# Reading an antibody interface on ribosomal protein bS20

An isoleucine near the end of the last helix offers a hydrophobic handhold on an otherwise highly charged site. It belongs to our target, bacterial small ribosomal subunit protein bS20.

Target sequence: MAHSRSAKKRIETIRKRTERNKSAKSALKTAIRRFEEAVQGDDKEQAREKLQKALVSIDKGVSKGILHKNTAARRKSRLTKKFNIITG

The binder is an antibody Fv with a heavy chain (HC) and a light chain (LC).

Starting sequences: VH: EVQLVQSGAEVKKPGESLKISCKGSGYSFAKYPTGWVRQMPGKGLEWMGIINLGFRFIRYSPSFQGQVTISADKSITTAYLQWSSLKASDTAMYYCARYGPFLKEPDFDLWGQGTLVTVSS VL: DIVMTQTPLSSPVTLGQPASISCRSSQSDPYGDGDSDVSWLQQRPGQPPRLLIYEASNRLSGVPDRFSGSGAGTDFTLKISRVEAEDVGVYYCMQTQSRNPTFGGGTKVEIK

Modelled complex:
């Protein structure tokens, strides 16, 4: 029953997607953390760079299906607001 | 232990200068921007501006641009609000409050006790 | 600037009864779908403002659980489930969604 070529292919597809999702979630968490660190610093251009990387990572999260688009919009808004308030 | 302590009440005449202070203690002063808020007698709260020593900027509300000067001295963890020439309409309570620099920290979670400024002819 | 409109201006309440204060912003989050950088401040007579609620519904540590906040987008509410004598004062909503924070006009809560 579980020996069909179709069933084996589906199992491998699920495994590969699971590994990509873990990597994407880790990359997103790292990008946000680096921005949070940058807004505690004193270099506006570095903070802007980290913001852009975090925004890109959030958008990639939507494309990869690990974020709903409404959640992504809220996160992008929060990061951008903090940047604008803190860095002048 | 974490606190903002403001300078004492002031009674002034129109045309005089004034500088009031807000000293932060018990936290990393340079990491938490300081804001100033005016409350005219019997009225609500008005945001005046912010100073951030980390990113080295000052931003004023349009209503207060050119009317006051915000400054700070990092070495004594103190922010200042200053007038070069007071008007009777500057009579108000002035508060300082801090911003949270991190996404998870609230803004205005810490307030000074206020400095009453009375300007009368 | 985002205008914050509070109602009512005055809320006389019988001791132990609920109070409800509304705040409406003139626009939602300018950077996307509005999330709740709306806060509630309490100012007791003769005292500085005190933060009660941040991000619309998060109670600051040490604030009694009779205070609750709700809302999203442009409409926000502060509720006091059972008003106590110490709750007398003026309540302000505040937005930190834009570069320049703005405050509502205030709602005076008093015991009748």
């Amino acid at each position: 029953m579980a020996h069909s070529r179709s069933a084996k292919k589906r199992i491998e597809t699920i495994r590969k997607r699971t590994e990509r999702n873990k990597s994407a979630k880790s990359a997103l968490k790292t990008a946000i953390r680096r921005f949070e660190e940058a807004v505690q610093g004193d270099d506006k251009e570095q903070a802007r760079e980290k913001l852009q990387k975090a925004l890109v990572s959030i958008d990639k999260g939507v494309s990869k299906g690990i974020l709903h688009k409404n959640t992504a919009a809220r996160r992008k808004s929060r990061l951008t607001k903090k940047f604008n308030i803190i860095t002048g | 232990e974490v606190q903002l302590v403001q300078s004492g009440a002031e009674v002034k005449k129109p045309g005089e200068s004034l500088k009031i202070s807000c000293k932060g203690s018990g936290y990393s002063f340079a990491k938490y921007p300081t804001g100033w808020v005016r409350q005219m007698p019997g009225k609500g709260l008005e945001w005046m501006g912010i100073i951030n020593l980390g990113f080295r900027f000052i931003r004023y509300s349009p209503s207060f641009q050119g009317q006051v000067t915000i400054s700070a001295d990092k070495s004594i963890t103190t922010a200042y609000l200053q007038w070069s020439s007071l008007k009777a309409s500057d009579t108000a309570m002035y508060y300082c409050a801090r911003y949270g620099p991190f996404l998870k920290e609230p803004d205005f979670d810490l307030w000074g006790q206020g400095t009453l400024v009375t300007v009368s002819s | 600037d985002i205008v914050m409109t509070q109602t009512p201006l005055s809320s006389p309440v019988t001791l132990g009864q609920p109070a409800s204060i509304s705040c409406r912003s003139s626009q939602s989050d300018p950077y996307g779908d509005g999330d709740s950088d709306v806060s509630w401040l309490q100012q007791r007579p003769g005292q500085p403002p005190r933060l009660l609620i941040y991000e619309a519904s998060n109670r600051l540590s040490g604030v009694p659980d009779r205070f609750s906040g709700s809302g999203a987008g442009t409409d926000f509410t502060l509720k006091i489930s059972r008003v106590e004598a110490e709750d007398v004062g003026v309540y302000y909503c505040m937005q930190t969604q834009s570069r320049n924070p703005t405050f509502g006009g205030g709602t005076k809560v008093e015991i009748k």

Numbering is sequential along each chain, and numbered residues without an HC or LC label belong to the target. All structures and binding effects here are computed from models rather than measured. Each round begins from the parent sequence, the best design so far.

## Round 1: HC P101R

HC Pro101, in CDR-H3, only grazes the target's Val39, Lys82 and Ile86. Should you expect arginine to boost binding?

Prediction: No, expect little change, so the parent stays.

Arginine brushes Gln40 and Lys82, while LC Asp29 loses its hydrogen bond to Ser77. The longer side chain apparently finds no firm partner.

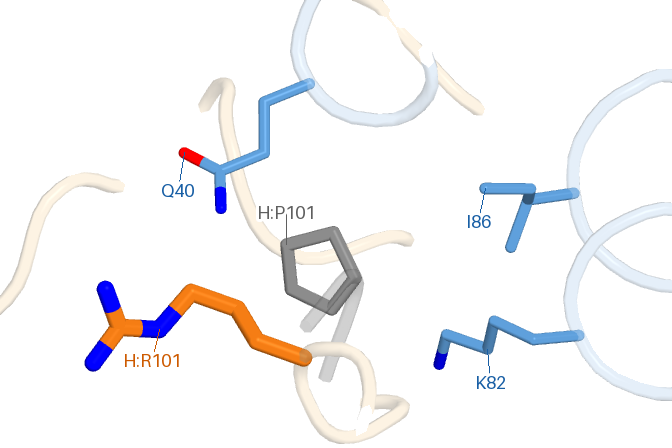
HC P101R is shown near Gln40, Lys82 and Ile86, with the old side chain gray, the new one orange and target residues blue. Dashes in these pictures mark polar contacts in a single prediction; the text goes by what most predictions agree on, which may be fewer bonds.

## Round 2: HC F57H

HC Phe57, in CDR-H2, lies against Ile86, Thr87 and Gly88 at the target's tip. Is the histidine variant a poorer binder than the parent?

Prediction: Yes, it is expected to be poorer, and phenylalanine stays.

No reliable pose emerges to explain this. Histidine's more polar ring may suit the surface around Ile86 less well.

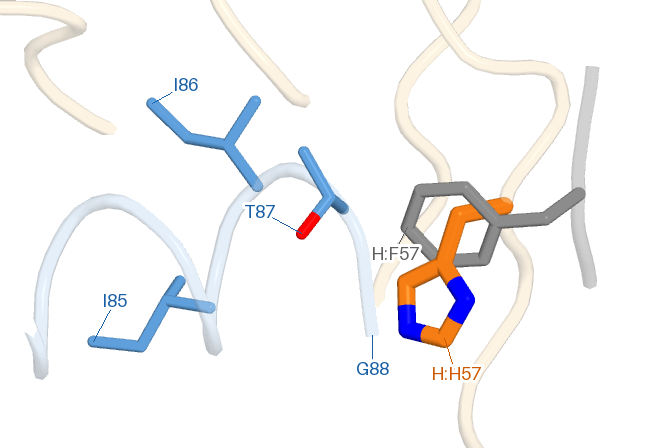
HC F57H is shown with Ile86, Thr87 and Gly88.

## Round 3: HC F102R

HC Phe102, in CDR-H3, rests against Gln40. Suppose arginine replaces it: what happens to binding?

Prediction: It likely improves, and this variant becomes the parent.

Arginine contacts both Glu36 and Gln40, and HC Leu103 trades its packing against Glu36 for a backbone hydrogen bond. A non-aromatic chain may fit here better than a rigid ring. Its charge also complements Glu36, though that need not be the cause.

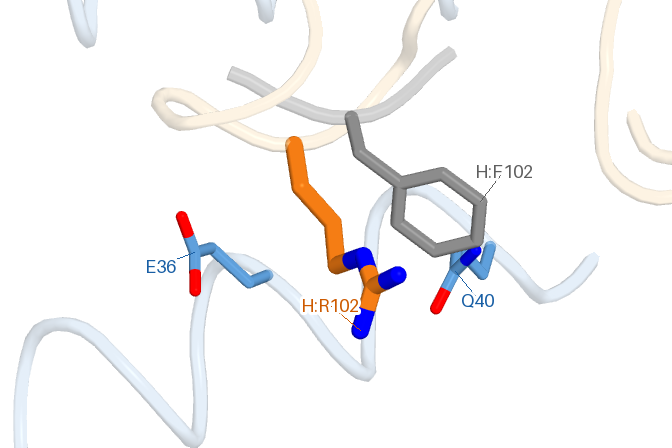
HC F102R is shown with Glu36 and Gln40.

## Round 4: HC L103P and LC Y31G

HC Leu103, in CDR-H3, contacts Arg78 and Leu79 while its backbone bonds to Glu36. LC Tyr31, in CDR-L1, skims Ser77 and Lys81. Does the antibody bind better with proline and glycine in their respective places?

Prediction: Yes, modelled binding is better, and both substitutions carry forward.

Proline nestles against Phe35, Glu36 and Leu79, while glycine makes no lasting contact. The proline ring may brace the loop against this partly hydrophobic patch, but neither substitution can be credited alone.

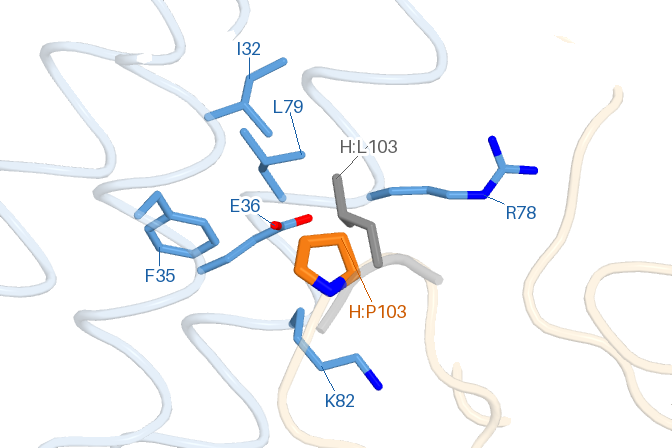
HC L103P is shown with Phe35, Glu36, Arg78 and Leu79.

## Round 5: HC I50E

HC Ile50, in CDR-H2, lightly touches Ile85. True or false: glutamate here would favor binding.

Prediction: False; it is expected to disfavor binding strongly, so isoleucine stays.

The variant cannot be placed on the target with confidence. One possibility is that a charge is costly in these nonpolar surroundings, or disturbs the antibody's own packing.

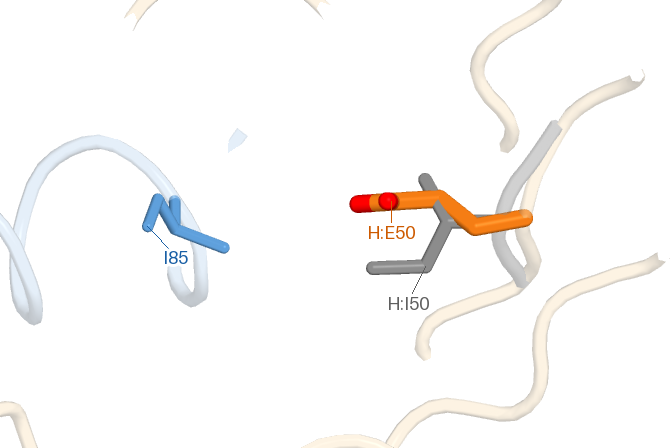
HC I50E is laid onto the parent's pose beside Ile85.

## Round 6: LC R99P

LC Arg99, in CDR-L3, leans on Asn84 and hydrogen-bonds to the Gly88 backbone. Would you keep the proline variant or drop it?

Prediction: Either way; computed binding hardly shifts, and the parent stays.

Proline only grazes Ile85, but HC Pro103 gains contact with Lys82 and LC Gln97 with Lys81. These gains may offset the losses, or the arginine may contribute little.

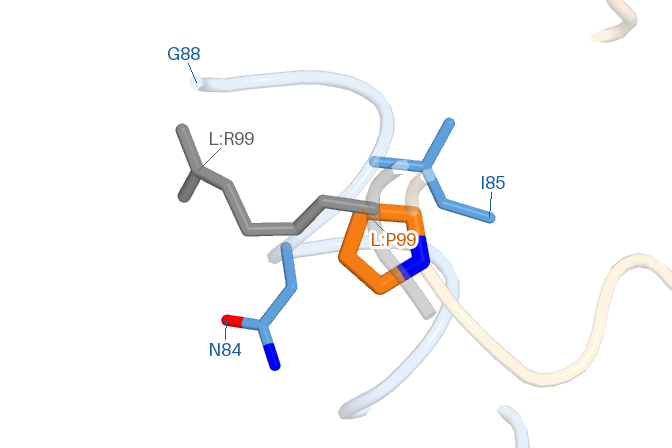
LC R99P is shown with Asn84, Ile85 and Gly88.

## Round 7: HC R102I and LC D29Y

HC Arg102 contacts Glu36 and Gln40, and LC Asp29, in CDR-L1, forms a salt bridge with Lys81. Should you expect isoleucine and tyrosine to boost binding?

Prediction: No, expect about the same, and neither is adopted.

Isoleucine keeps both neighbors, whereas tyrosine finds no steady partner. Neither original charge seems essential, although paired substitutions can mask each other.

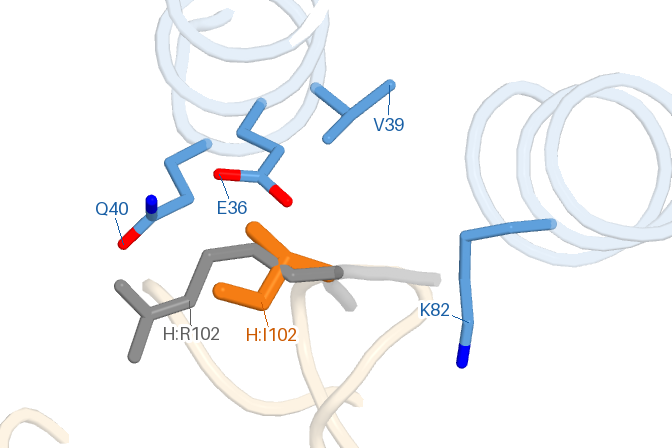
HC R102I is shown with Glu36, Val39 and Gln40.

## Round 8: HC P103W

HC Pro103 sits against Phe35, Glu36 and Leu79. Is the tryptophan variant a poorer binder?

Prediction: Yes, it is modelled as poorer, so proline remains.

Tryptophan spreads over Ile32, Glu36, Arg75, Arg78 and Leu79, and its backbone bonds to Glu36. However, it leaves Phe35, and HC Pro101 loses Ile86. The wider reach may come at the expense of loop shape.

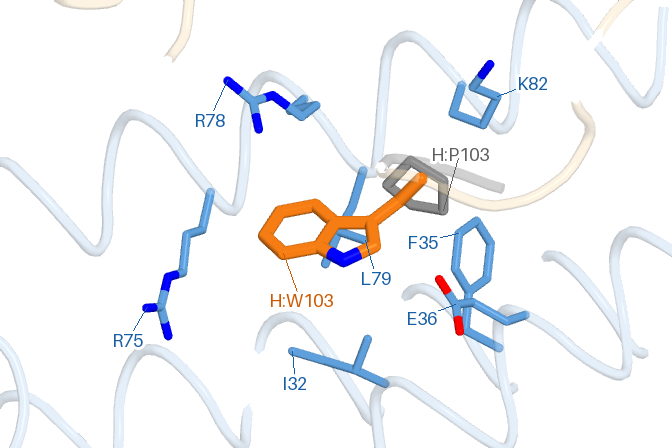
HC P103W is shown with Ile32, Phe35, Glu36 and Leu79.

## Round 9: LC R99K

LC Arg99 still engages Asn84 and the Gly88 backbone. Suppose lysine takes over: what happens to binding?

Prediction: Probably very little, and the parent stands.

Lysine keeps the Asn84 contact without the hydrogen bond, suggesting that this bond to the target's last residue is worth little.

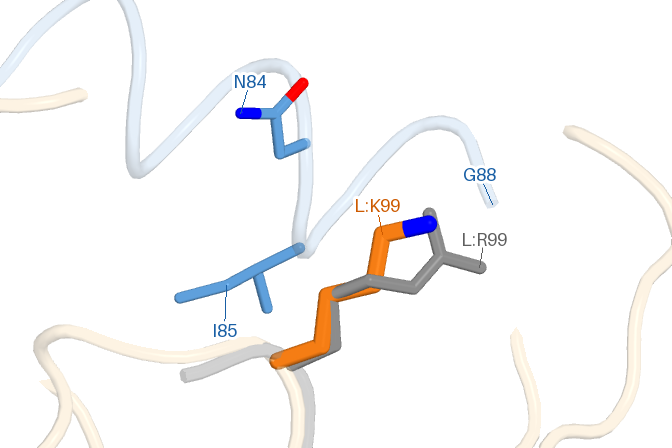
LC R99K is shown with Asn84, Ile85 and Gly88.

## Round 10: HC F55R

HC Phe55, in CDR-H2, is surrounded by Val39, the stretch from Gly41 to Lys44, Ala47, Ile86 and Thr87. Does the antibody bind better with arginine here?

Prediction: No, computed binding is far worse, and phenylalanine stays.

The variant has no dependable pose. In the parent, the ring appears to fill a niche between helices, which a flexible, charged chain probably cannot do despite the nearby aspartates.

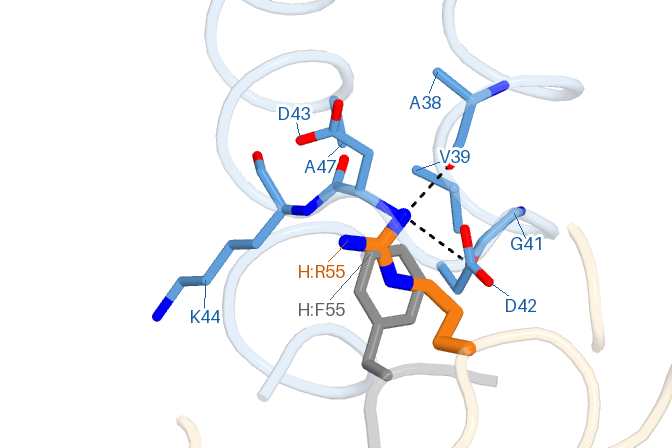
HC F55R is shown with Val39, Asp42, Lys44 and Ala47.

## Round 11: HC R102K

HC Arg102 lies along Glu36 and Gln40. True or false: lysine would favor binding.

Prediction: False; binding is expected to be essentially unaffected, and arginine remains.

Lysine touches the same pair. Together with the isoleucine result, this suggests that several non-aromatic chains can cover the spot.

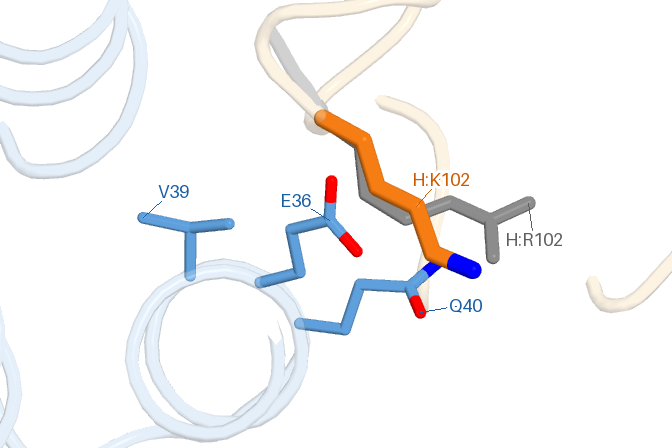
HC R102K is shown with Glu36, Val39 and Gln40.

## Round 12: HC G100N

HC Gly100, in CDR-H3, hydrogen-bonds to Lys82 through its backbone. Would you keep an asparagine variant or drop it?

Prediction: Keep it; modelled binding improves, making it the parent.

The backbone bond persists. Elsewhere, HC Tyr99 gains packing with Lys82 and Ile86, and the HC Lys31 backbone bonds to Gln40, while LC Arg99 releases Gly88. The benefit seems indirect, perhaps because replacing flexible glycine settles the loop.

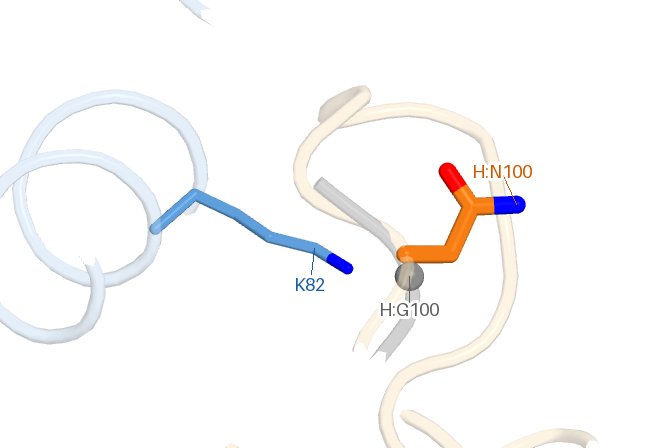
HC G100N is shown with Lys82.

## Round 13: HC P101L and HC D107N

HC Pro101 now presses against Val39, Gln40 and Ile86. HC Asp107, also in CDR-H3, forms salt bridges with Arg78 and Lys82. Should you expect leucine and asparagine to boost binding?

Prediction: No, expect a steep decline, so both are discarded.

Leucine contacts Val39, Ile85 and Ile86, asparagine has no stable partner, and the pose shifts, with HC Pro33 losing Ile86. Removing the charge, reshaping the loop or both could be responsible.

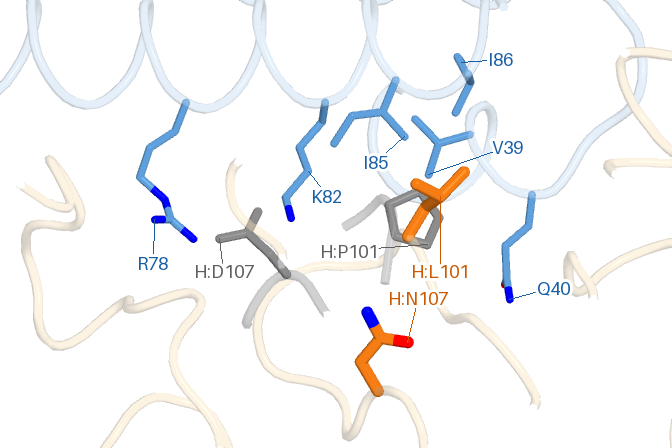
HC P101L and HC D107N are shown with Val39, Arg78, Lys82 and Ile86.

## Round 14: HC K31N and LC D33G

HC Lys31, in CDR-H1, meets Gln40 through packing and a backbone hydrogen bond. LC Asp33, in CDR-L1, just reaches Asn70. Is the variant with asparagine and glycine a poorer binder?

Prediction: No, it is predicted to be equivalent, and the parent stays.

Asparagine preserves both Gln40 interactions, and glycine skims Ala73, Arg74 and Ser77. A backbone bond and a marginal contact probably ask little of either side chain.

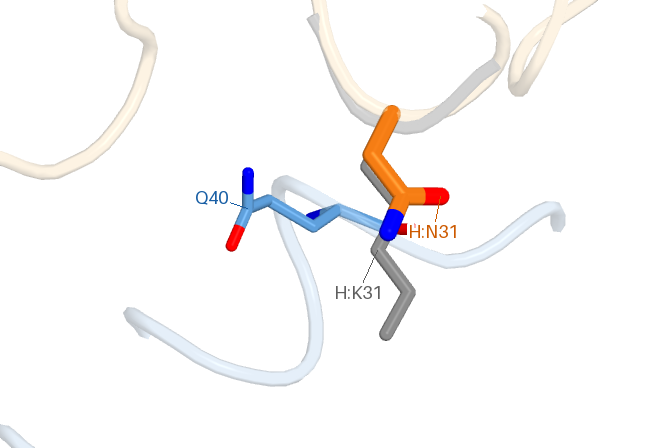
HC K31N is shown with Gln40.

## Round 15: HC F57L

HC Phe57 still covers Ile86, Thr87 and Gly88. Suppose leucine is introduced: what happens to binding?

Prediction: Probably little change, so phenylalanine is retained.

Leucine keeps only Thr87, while HC Arg59 gains packing with Ile85. Set beside histidine, this suggests that hydrophobicity matters more here than an aromatic ring.

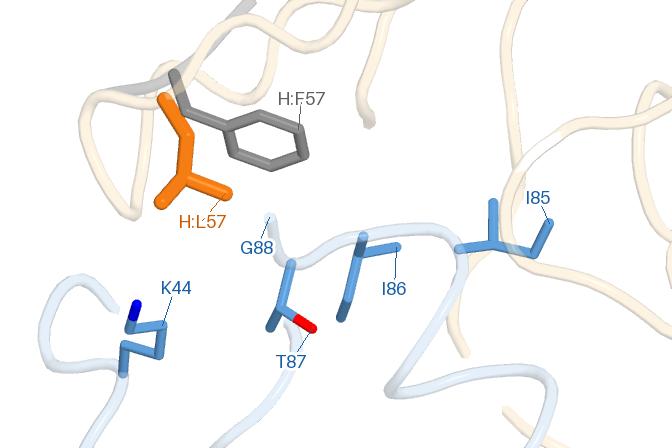
HC F57L is shown with Ile85, Ile86, Thr87 and Gly88.

## Round 16: HC N100S and HC P101I

The HC Asn100 backbone bonds to Lys82, and HC Pro101 contacts Val39, Gln40 and Ile86. Does the antibody bind better with serine and isoleucine?

Prediction: No, it is expected to bind worse, and the parent stands.

Serine keeps the bond, while isoleucine meets Phe35, Lys82 and Ile86. HC Asn52 switches its hydrogen bond from the backbone of Ile86 to that of Val39, and HC Lys31 loses its bond to Gln40. This rearrangement may be the cost, though neither substitution is isolated.

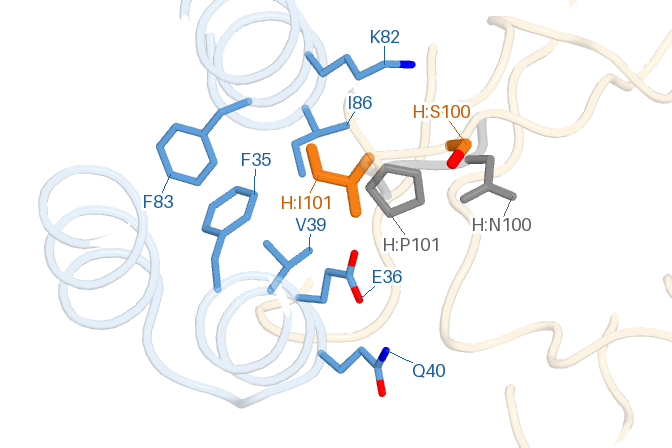
HC N100S and HC P101I are shown with Phe35, Val39, Lys82 and Ile86.

## Round 17: HC P103M

HC Pro103 contacts Phe35, Glu36 and Leu79, and its backbone now bonds to Arg78. True or false: methionine would favor binding.

Prediction: False; it is predicted to disfavor binding, so proline stays.

Methionine reaches Ile32 and Leu79, with a backbone bond to Glu36, while HC Tyr99 and HC Pro106 lose interactions with Lys82. Like tryptophan, it misses Phe35, again suggesting a preference for a compact, constrained residue.

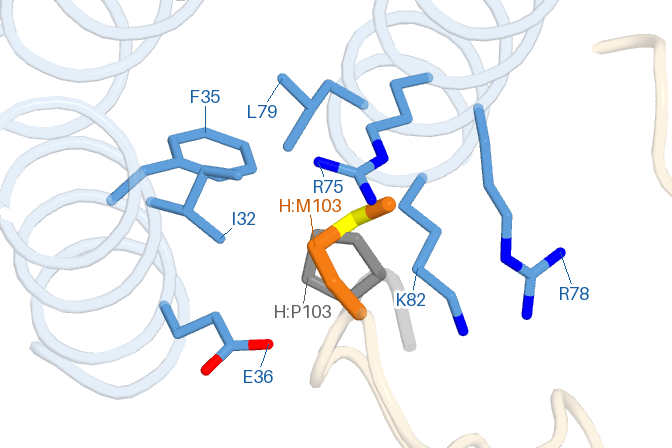
HC P103M is shown with Ile32, Phe35, Glu36 and Leu79.

## Round 18: LC D33E and LC E55S

LC Asp33 grazes Asn70, and LC Glu55, in CDR-L2, forms a salt bridge with Arg78. Would you keep the variant with glutamate and serine, or drop it?

Prediction: Either way; modelled binding is about the same, and the parent remains.

The new glutamate has no consistent contact, and serine hydrogen-bonds to Arg78. That may suffice because other acidic binder residues lie near this arginine.

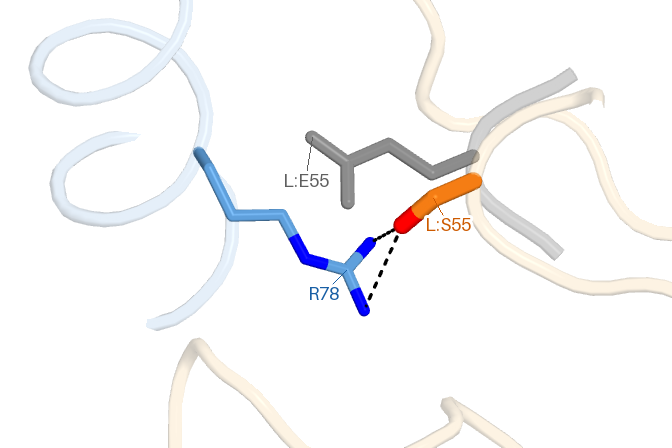
LC E55S is shown with Arg78.

## What this target wants from a binder

The best design carries HC G100N, HC F102R, HC L103P and LC Y31G, and its predicted binding is far better than the starting design's.

Final sequences: VH: EVQLVQSGAEVKKPGESLKISCKGSGYSFAKYPTGWVRQMPGKGLEWMGIINLGFRFIRYSPSFQGQVTISADKSITTAYLQWSSLKASDTAMYYCARYNPRPKEPDFDLWGQGTLVTVSS VL: DIVMTQTPLSSPVTLGQPASISCRSSQSDPGGDGDSDVSWLQQRPGQPPRLLIYEASNRLSGVPDRFSGSGAGTDFTLKISRVEAEDVGVYYCMQTQSRNPTFGGGTKVEIK

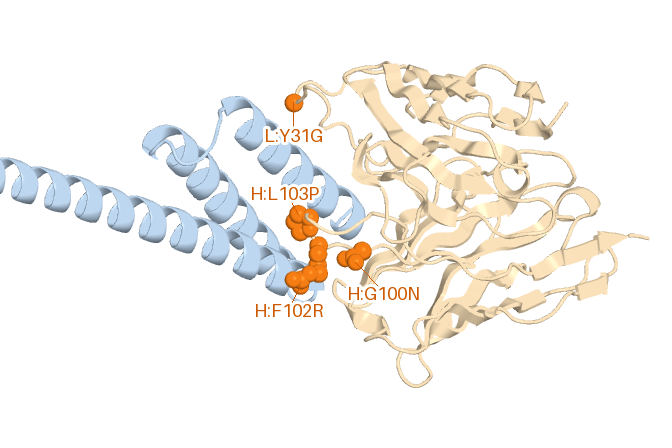
The final complex is shown with the target pale blue, the binder pale orange and side chains that differ from the start as orange spheres.

Around Val39, Ile85 and Ile86, the predictions favor a hydrophobic CDR-H2: HC Phe55, HC Ile50, and phenylalanine or leucine at HC position 57.

In CDR-H3, they favor HC Asn100, a non-aromatic chain such as arginine or lysine at HC position 102, and compact HC Pro103 against Phe35 and Leu79. The loop's backbone and HC Asp107 engage the basic Arg78 and Lys82. Retaining HC Asp107 and HC Pro101 looks prudent, although the evidence comes from paired substitutions, and arginine is tolerated at HC position 101 in the starting design.

The light chain adds acidic partners for Arg78 and Lys81, and its tested positions appear forgiving. What the predictions discourage is an acid at HC position 50, arginine at HC position 55, a polar ring at HC position 57 and long or bulky side chains at HC position 103, even when they reach more of the target.